# Shaping an antibody interface against LAMTOR5

Target, Ragulator complex protein LAMTOR5 from Percomorphaceae: MESTLEQHLDDTMKKPAVVGVLCTDQQGHNLGCRGSLTDEHGGVVSVLAKQAAALVKDPTDTPTVCLESESGNILVRSHGTITVAVHKIAS

Starting antibody Fv, with VH and VL each numbered sequentially: VH: EVQLVESGAEVKKPGSSVKVSCKASGGTFRSYASSWVRQAPGQGLEWMGRILSRYGFIRYAQKFQGRVTITADESTSTAYMELSSLRSEDTAVYYCARDRYSKDGLYMAYWGQGTTVTVSS VL: QSALTQPASVSGSLGQSVTISCTGTSSDVEDLVGLSWYQQHPGKAPNLMIYDTNRASGVSNRFSGSKSGNTASLTISGLQAEDEADYYCSSLAEGPKSVFGGGTKLTVL

Here is the predicted structure of the unmutated complex.
Amino acid sequence: MESTLEQHLDDTMKKPAVVGVLCTDQQGHNLGCRGSLTDEHGGVVSVLAKQAAALVKDPTDTPTVCLESESGNILVRSHGTITVAVHKIAS
Amino acid sequence: EVQLVESGAEVKKPGSSVKVSCKASGGTFRSYASSWVRQAPGQGLEWMGRILSRYGFIRYAQKFQGRVTITADESTSTAYMELSSLRSEDTAVYYCARDRYSKDGLYMAYWGQGTTVTVSS
Amino acid sequence: QSALTQPASVSGSLGQSVTISCTGTSSDVEDLVGLSWYQQHPGKAPNLMIYDTNRASGVSNRFSGSKSGNTASLTISGLQAEDEADYYCSSLAEGPKSVFGGGTKLTVL
Repeated sequence: MESTLEQHLDDTMKKPAVVGVLCTDQQGHNLGCRGSLTDEHGGVVSVLAKQAAALVKDPTDTPTVCLESESGNILVRSHGTITVAVHKIAS
Repeated sequence: EVQLVESGAEVKKPGSSVKVSCKASGGTFRSYASSWVRQAPGQGLEWMGRILSRYGFIRYAQKFQGRVTITADESTSTAYMELSSLRSEDTAVYYCARDRYSKDGLYMAYWGQGTTVTVSS
Repeated sequence: QSALTQPASVSGSLGQSVTISCTGTSSDVEDLVGLSWYQQHPGKAPNLMIYDTNRASGVSNRFSGSKSGNTASLTISGLQAEDEADYYCSSLAEGPKSVFGGGTKLTVL
């Protein structure tokens, strides 16, 4: 039986516009990835999530960072001790 | 502007394989994904698969899963599609396309001239 | 049996307008993510006309695209003889696969 994390990665990749997914710990270590997002993105993703959190005064509020470009969007959000990045080619 | 040139027509026997090439001129290879689309005589367009060559990420239509292999060679700007275990129903024109990434989606912006593959005994 | 449904044919007279519909009938295509429209003349490769609701480079402003809910429309105004062709919609599906509609043959009367 696949782990809960592996199942969530696979489910995320089934969505029609998703071409990549990456989960990291608080230090940017890769906990699992698929598609267009790889090990190389872990550090940058975790830093983006940390910096976005610093902009929000309420520590229970979890911001989403959206990087919009010609190649679609990368959405970065922390969920407790895990940061998730999703690459979508359409919004 | 990108131009796509496919390899020449093929006549194949049932049970064999065919490999079609698609060379691009112009544009930046990593700016595009590569799709393959076929069209049987008198029929509509049928998407076969796509490679996001930048990432090596590949998806195939379920109908062709297990029989189709799509590859790309960035150094020559060439995509390839190989279809195995050919049947008479695989007689069709095979198009390559280069997909453009967009915030609005992924769409087949440039097309090759088509490669006729005939499967007969 | 495509997940994108198009009428098999439409017709219109020179100078008039026609609309070709494309409806997403399954959960992975009903949002029409990555919607696009292609024109194909007999014996020729398809040609991109519309991506989402935008005209592709070099496409006449007589062609326009729209979408609402699970349905997209391609409208061709000021019909000309050269518009007689097959028209296909396409959408992204699960795992950024693509699907085509069954195609619509446009006849200019």

All structures and binding changes here are computed predictions, unconfirmed by measurement.

## Loops near target Pro16 and Ile89

Problem: Is VL V33W+L92P expected to increase affinity over the starting design, the current lead?

Solution: No, a decrease is expected. VL Val33 grazes target Ala17 and Ala90, and VL Leu92 grazes target Pro16. The mutant cannot be placed reliably. Tryptophan may crowd the site, or proline may distort CDR-L3.

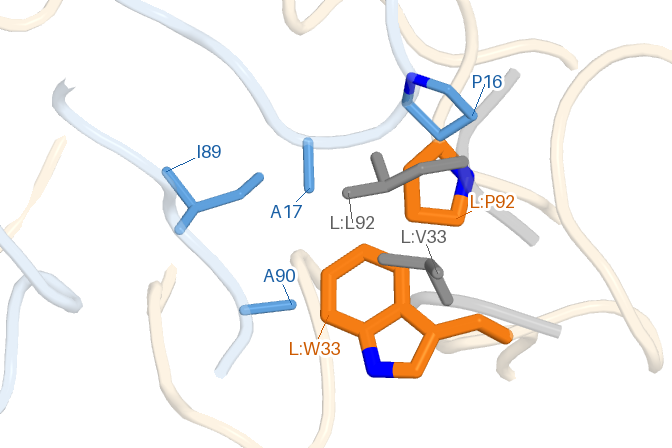
VL V33W+L92P near target Pro16, Ala17 and Ala90, with old side chains gray, new ones orange and target residues blue. Dashes in these pictures mark polar contacts in a single prediction; the discussion ignores those that don't recur across predictions.

Problem: Where does VH F57Y+K103D stand relative to the current lead?

Solution: Behind it in predicted binding. VH Phe57 rests against target Met13, Val19 and Gly35, while VH Lys103 skims the region around target Glu70. No clear binding mode emerges for the mutant. A hydroxyl may suit the nonpolar patch poorly, or aspartate may repel the glutamate.

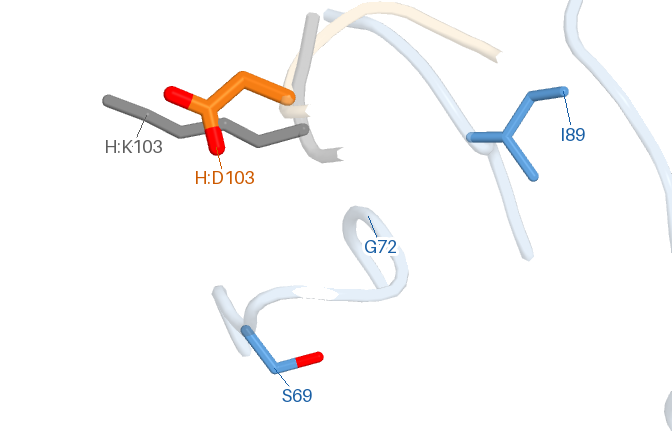
VH K103D overlaid on the lead's pose, near target Ser69, Gly72 and Ile89.

Problem: Does VH Y101P make the antibody a weaker binder?

Solution: No, it is predicted to be about equivalent, and the lead stays. VH Tyr101 lies against target Ser71, whereas proline only brushes target Glu70 and Ile89. The aromatic ring appears dispensable.

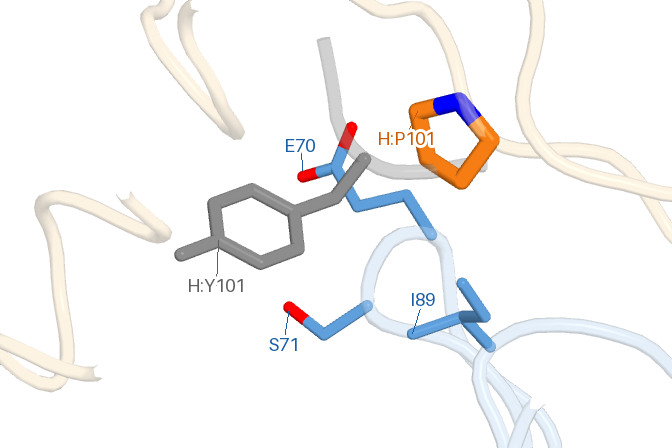
VH Y101P near target Glu70, Ser71 and Ile89.

Problem: What would you expect from VH K103W + VL A93H?

Solution: Expect weaker binding. VH Lys103 lightly touches the target around Glu70 and Ile89, as VL Ala93 does at target Pro16. The mutant's placement is uncertain, perhaps because one of the rings lacks room.

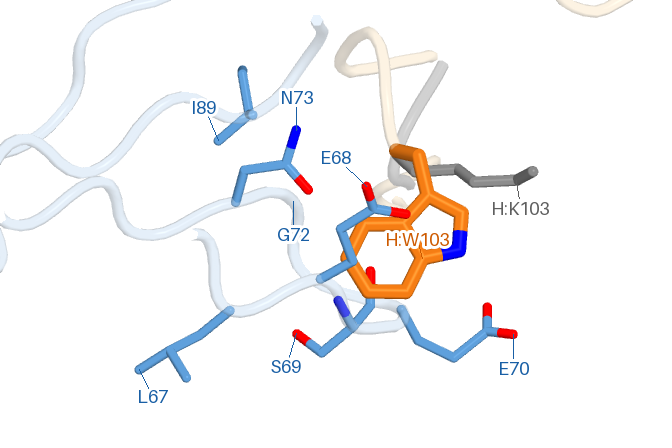
VH K103W overlaid on the lead's pose, near target Ser69, Glu70 and Ile89.

## Backbone contacts of CDR-L3 and CDR-H3

Problem: Should VL G95K bind worse than the current lead?

Solution: Yes, it is predicted to bind worse. VL Gly95 forms a backbone-to-backbone hydrogen bond with target Lys14, and the mutant has no dependable pose. Adding a side chain may obstruct this close approach.

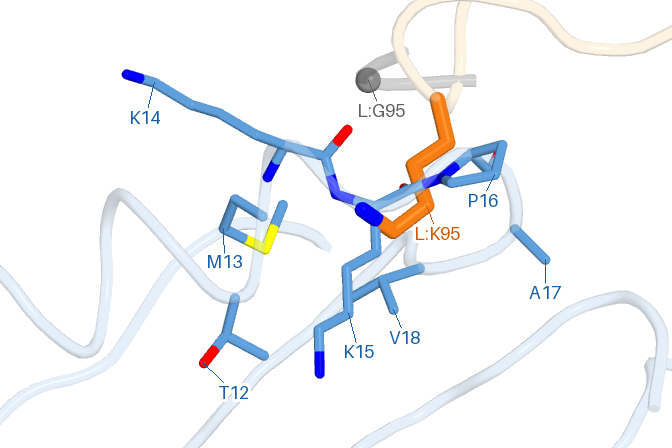
VL G95K overlaid on the lead's pose, near target Lys14, Lys15 and Pro16.

Problem: Does VH F57H+G105L + VL L92F impair binding?

Solution: Yes, modelled binding is impaired. In the lead, VH Phe57 covers target Met13 and Val19, VH Gly105 bonds to the backbone of target Ile89, and VL Leu92 grazes target Pro16. The mutant does not dock convincingly. Histidine's polarity or the added bulk at either other site could be responsible.

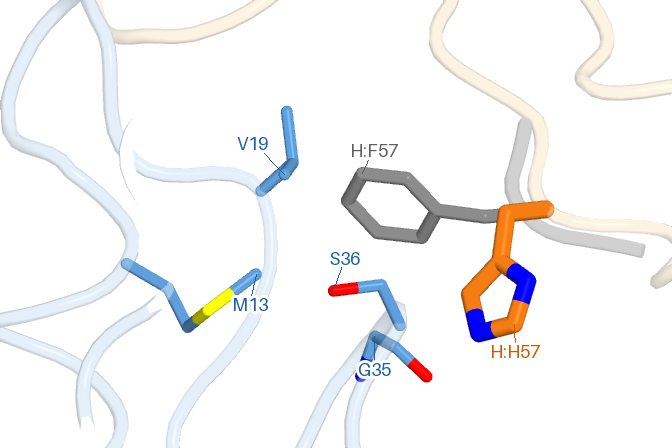
VH F57H overlaid on the lead's pose, near target Met13, Val19 and Gly35.

Problem: Is VL G95Q expected to increase affinity?

Solution: No, a decrease is expected. No reliable pose remains to support the bond from VL position 95 to target Lys14. Neutral glutamine loses ground as lysine does, suggesting that glycine's size or flexibility matters more than charge.

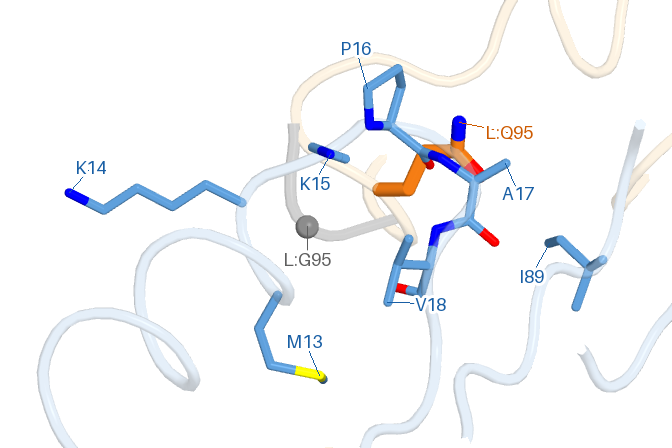
VL G95Q overlaid on the lead's pose, near target Lys14, Pro16 and Ala17.

## Around target Val19 and Ile89

Problem: Where does VH L52I+Y101P stand relative to the current lead?

Solution: Ahead in predicted binding, and both mutations are carried forward. VH Leu52 sits against target Val19, but isoleucine has no steady contact, and VL Pro96 also leaves that valine. VH position 101 trades target Ser71 for nonpolar packing with target Ile89. Since Y101P alone changes little, L52I appears to make the difference, at least alongside proline. Its own contacts do not explain why.

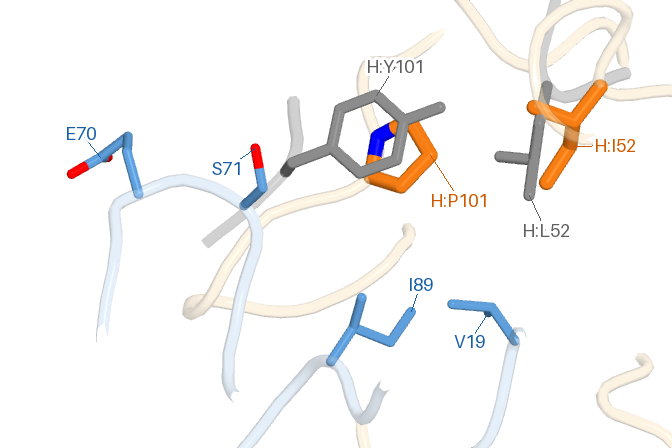
VH L52I+Y101P near target Val19, Ser71 and Ile89.

Problem: Does VH L106Y + VL A93L make the antibody a weaker binder?

Solution: Yes, it is predicted to be far weaker. VH Leu106 nestles against target Ile89, and VL Ala93 just reaches target Pro16. The mutant cannot be positioned with confidence, and either larger side chain might crowd the interface.

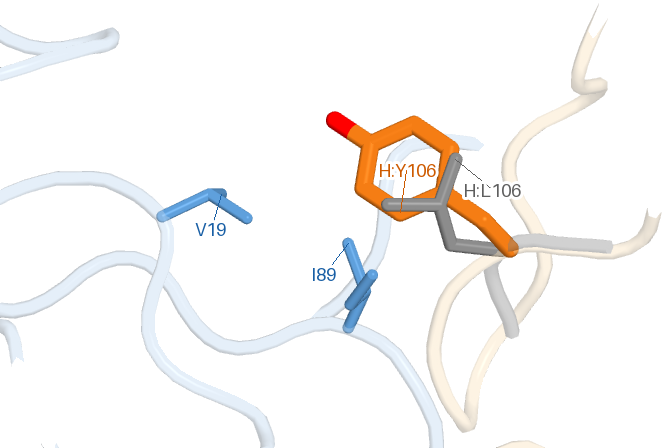
VH L106Y overlaid on the lead's pose, near target Val19 and Ile89.

Problem: What would you expect from VH Y55H+L106F + VL D28W?

Solution: Expect much weaker binding. In the lead, VH Tyr55 meets target Val19 and Ser36, VH Leu106 meets target Ile89, and VL Asp28 skims target Pro16. The mutant's contacts are unresolved. A ring at VH position 106 may again fit poorly, though the other mutations could equally be to blame.

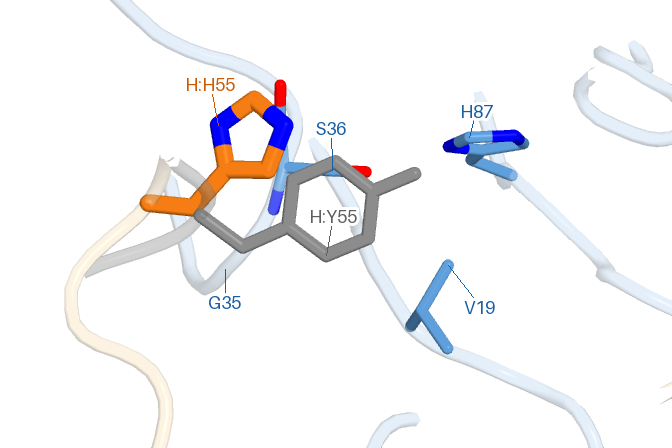
VH Y55H near target Val19, Ser36 and His87.

Problem: Should VH K103D + VL A93G+P96G bind worse than the current lead?

Solution: Yes, far worse by prediction. VH Lys103 now lies against target Glu70 and makes backbone hydrogen bonds with it and target Ala90. VL Pro96 presses on target Pro16, which VL Ala93 brushes. The mutant has no trustworthy pose. Aspartate may repel the glutamate, or two extra glycines may loosen CDR-L3.

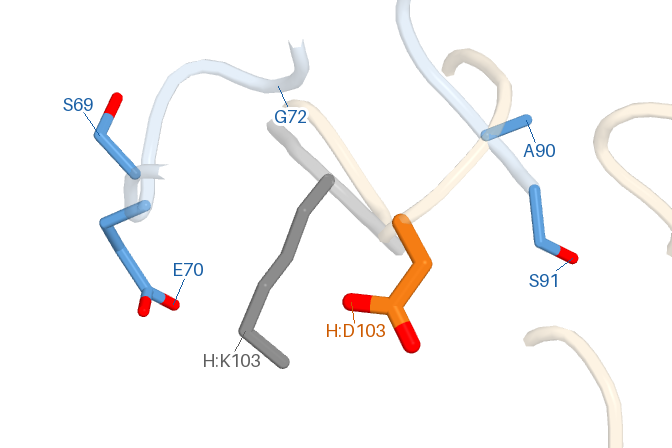
VH K103D overlaid on the lead's pose, near target Glu70, Ala90 and Ser91.

## CDR-L1 and target Pro16

Problem: Does VL V33K+G34A impair binding?

Solution: No, computed binding is about the same, and the lead is unchanged. VL Val33 packs against target Pro16, whereas lysine hydrogen-bonds to the backbone of target Ser91, possibly an even trade. VL position 34 only grazes target Ala90 either way.

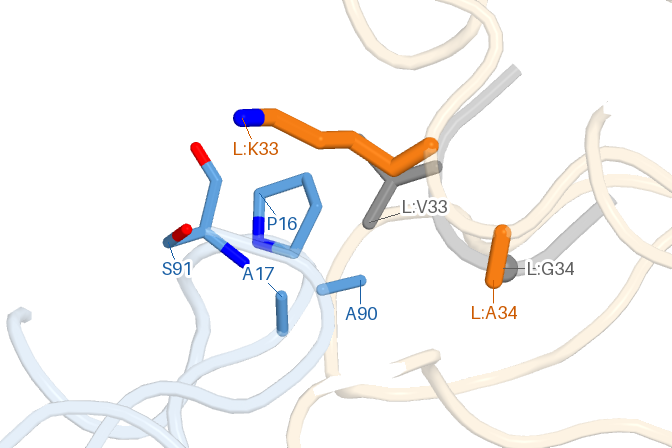
VL V33K+G34A near target Pro16, Ala90 and Ser91.

Problem: Is VH R100S + VL V33P+P96I expected to increase affinity?

Solution: Yes, an increase is expected, and all three mutations join the lead. VH position 100 has no steady contact before or after. VL Pro33 keeps the packing against target Pro16, while VL Ile96 gives it up to brush target Ala17, Val18 and Val19.

The pose shifts: VH Arg54 gains a hydrogen bond to target Ser71, and VH Tyr55 and Phe57 gain packing with target His87 and Val19, respectively. This repositioning may explain the gain, but no single mutation can be credited.

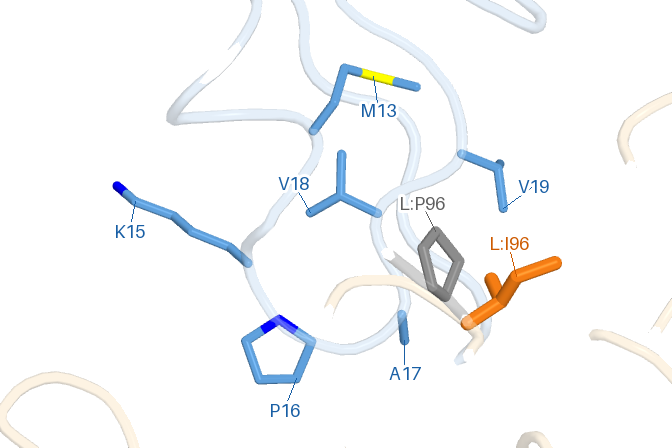
VL P96I near target Pro16, Ala17, Val18 and Val19.

## CDR-H1 and CDR-H2

Problem: Where does VH G56D stand relative to the current lead?

Solution: Ahead in predicted binding, so it becomes the lead. Neither glycine nor aspartate steadily touches the target. Elsewhere, VH Arg30 gains a salt bridge with target Glu70, and VH Phe57 gains packing with target Gly35. VH Lys103 and Leu106 lose packing with target Glu70 and Ala17, respectively. The benefit seems indirect, perhaps through a change in CDR-H2 shape.

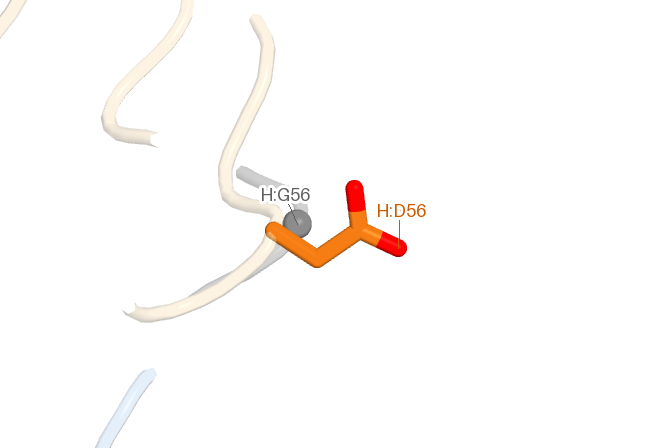
VH G56D, with no target residue close enough to draw.

Problem: Does VH Y32W+R54K + VL G95L make the antibody a weaker binder?

Solution: Yes, a large loss is predicted. VH Tyr32 leans on target Ser71 and Ile89, VH Arg54 hydrogen-bonds to that serine, and VL Gly95 bonds to the backbones of target Lys14 and Ala17. The mutant finds no convincing fit. Losing the glycine is a plausible cause, given G95K and G95Q, though the VH mutations may contribute.

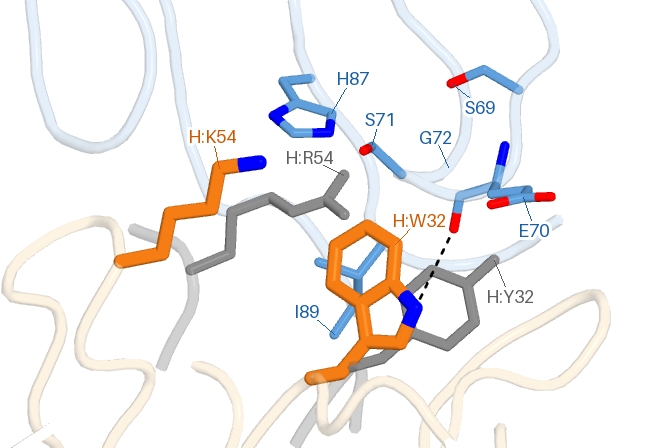
VH Y32W+R54K near target Glu70, Ser71 and Ile89.

## The whole interface

The best design carries VH L52I+G56D+R100S+Y101P and VL V33P+P96I. It is predicted to bind far better than the start, with moderate confidence in its modelled interface.

Final sequence: VH: EVQLVESGAEVKKPGSSVKVSCKASGGTFRSYASSWVRQAPGQGLEWMGRIISRYDFIRYAQKFQGRVTITADESTSTAYMELSSLRSEDTAVYYCARDSPSKDGLYMAYWGQGTTVTVSS VL: QSALTQPASVSGSLGQSVTISCTGTSSDVEDLPGLSWYQQHPGKAPNLMIYDTNRASGVSNRFSGSKSGNTASLTISGLQAEDEADYYCSSLAEGIKSVFGGGTKLTVL

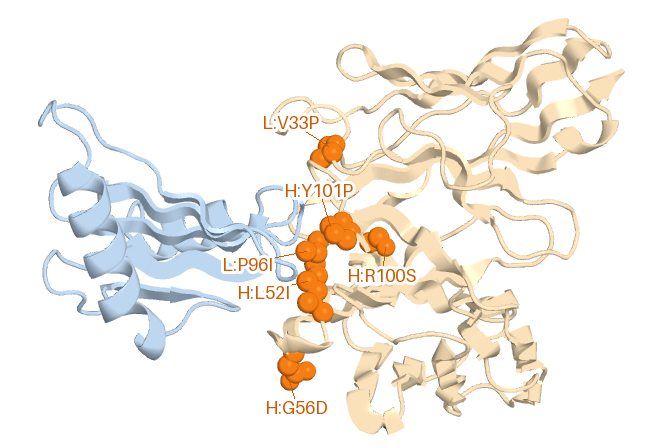
The final complex, with the target pale blue, the antibody pale orange and mutated side chains as orange spheres.

The predictions favor close backbone pairing: VL Gly95 with target Lys14 and Ala17, and VH Ser102 with target Ser91. Nearby, they favor moderately sized nonpolar side chains, with VL Pro33, Leu92 and Ile96 around target Pro16 and Ala17, VH Pro101 on target Ala90, and VH Leu106 on target Ile89.

Aromatic rings cover further surface: VH Phe57 on target Met13, Val19 and Gly35, VH Tyr55 on target Ser36 and His87, and VH Tyr32 on target Ser71 and Ile89. VH Arg30 and Arg54 supply polar partners for target Glu70 and Ser71.

The clearest change to avoid is replacing VL Gly95. The predictions also disfavor rings at VH position 106, more polar residues at VH position 57, and replacing VH Lys103, VL Leu92 or VL Ala93, although that evidence comes only from combined mutations.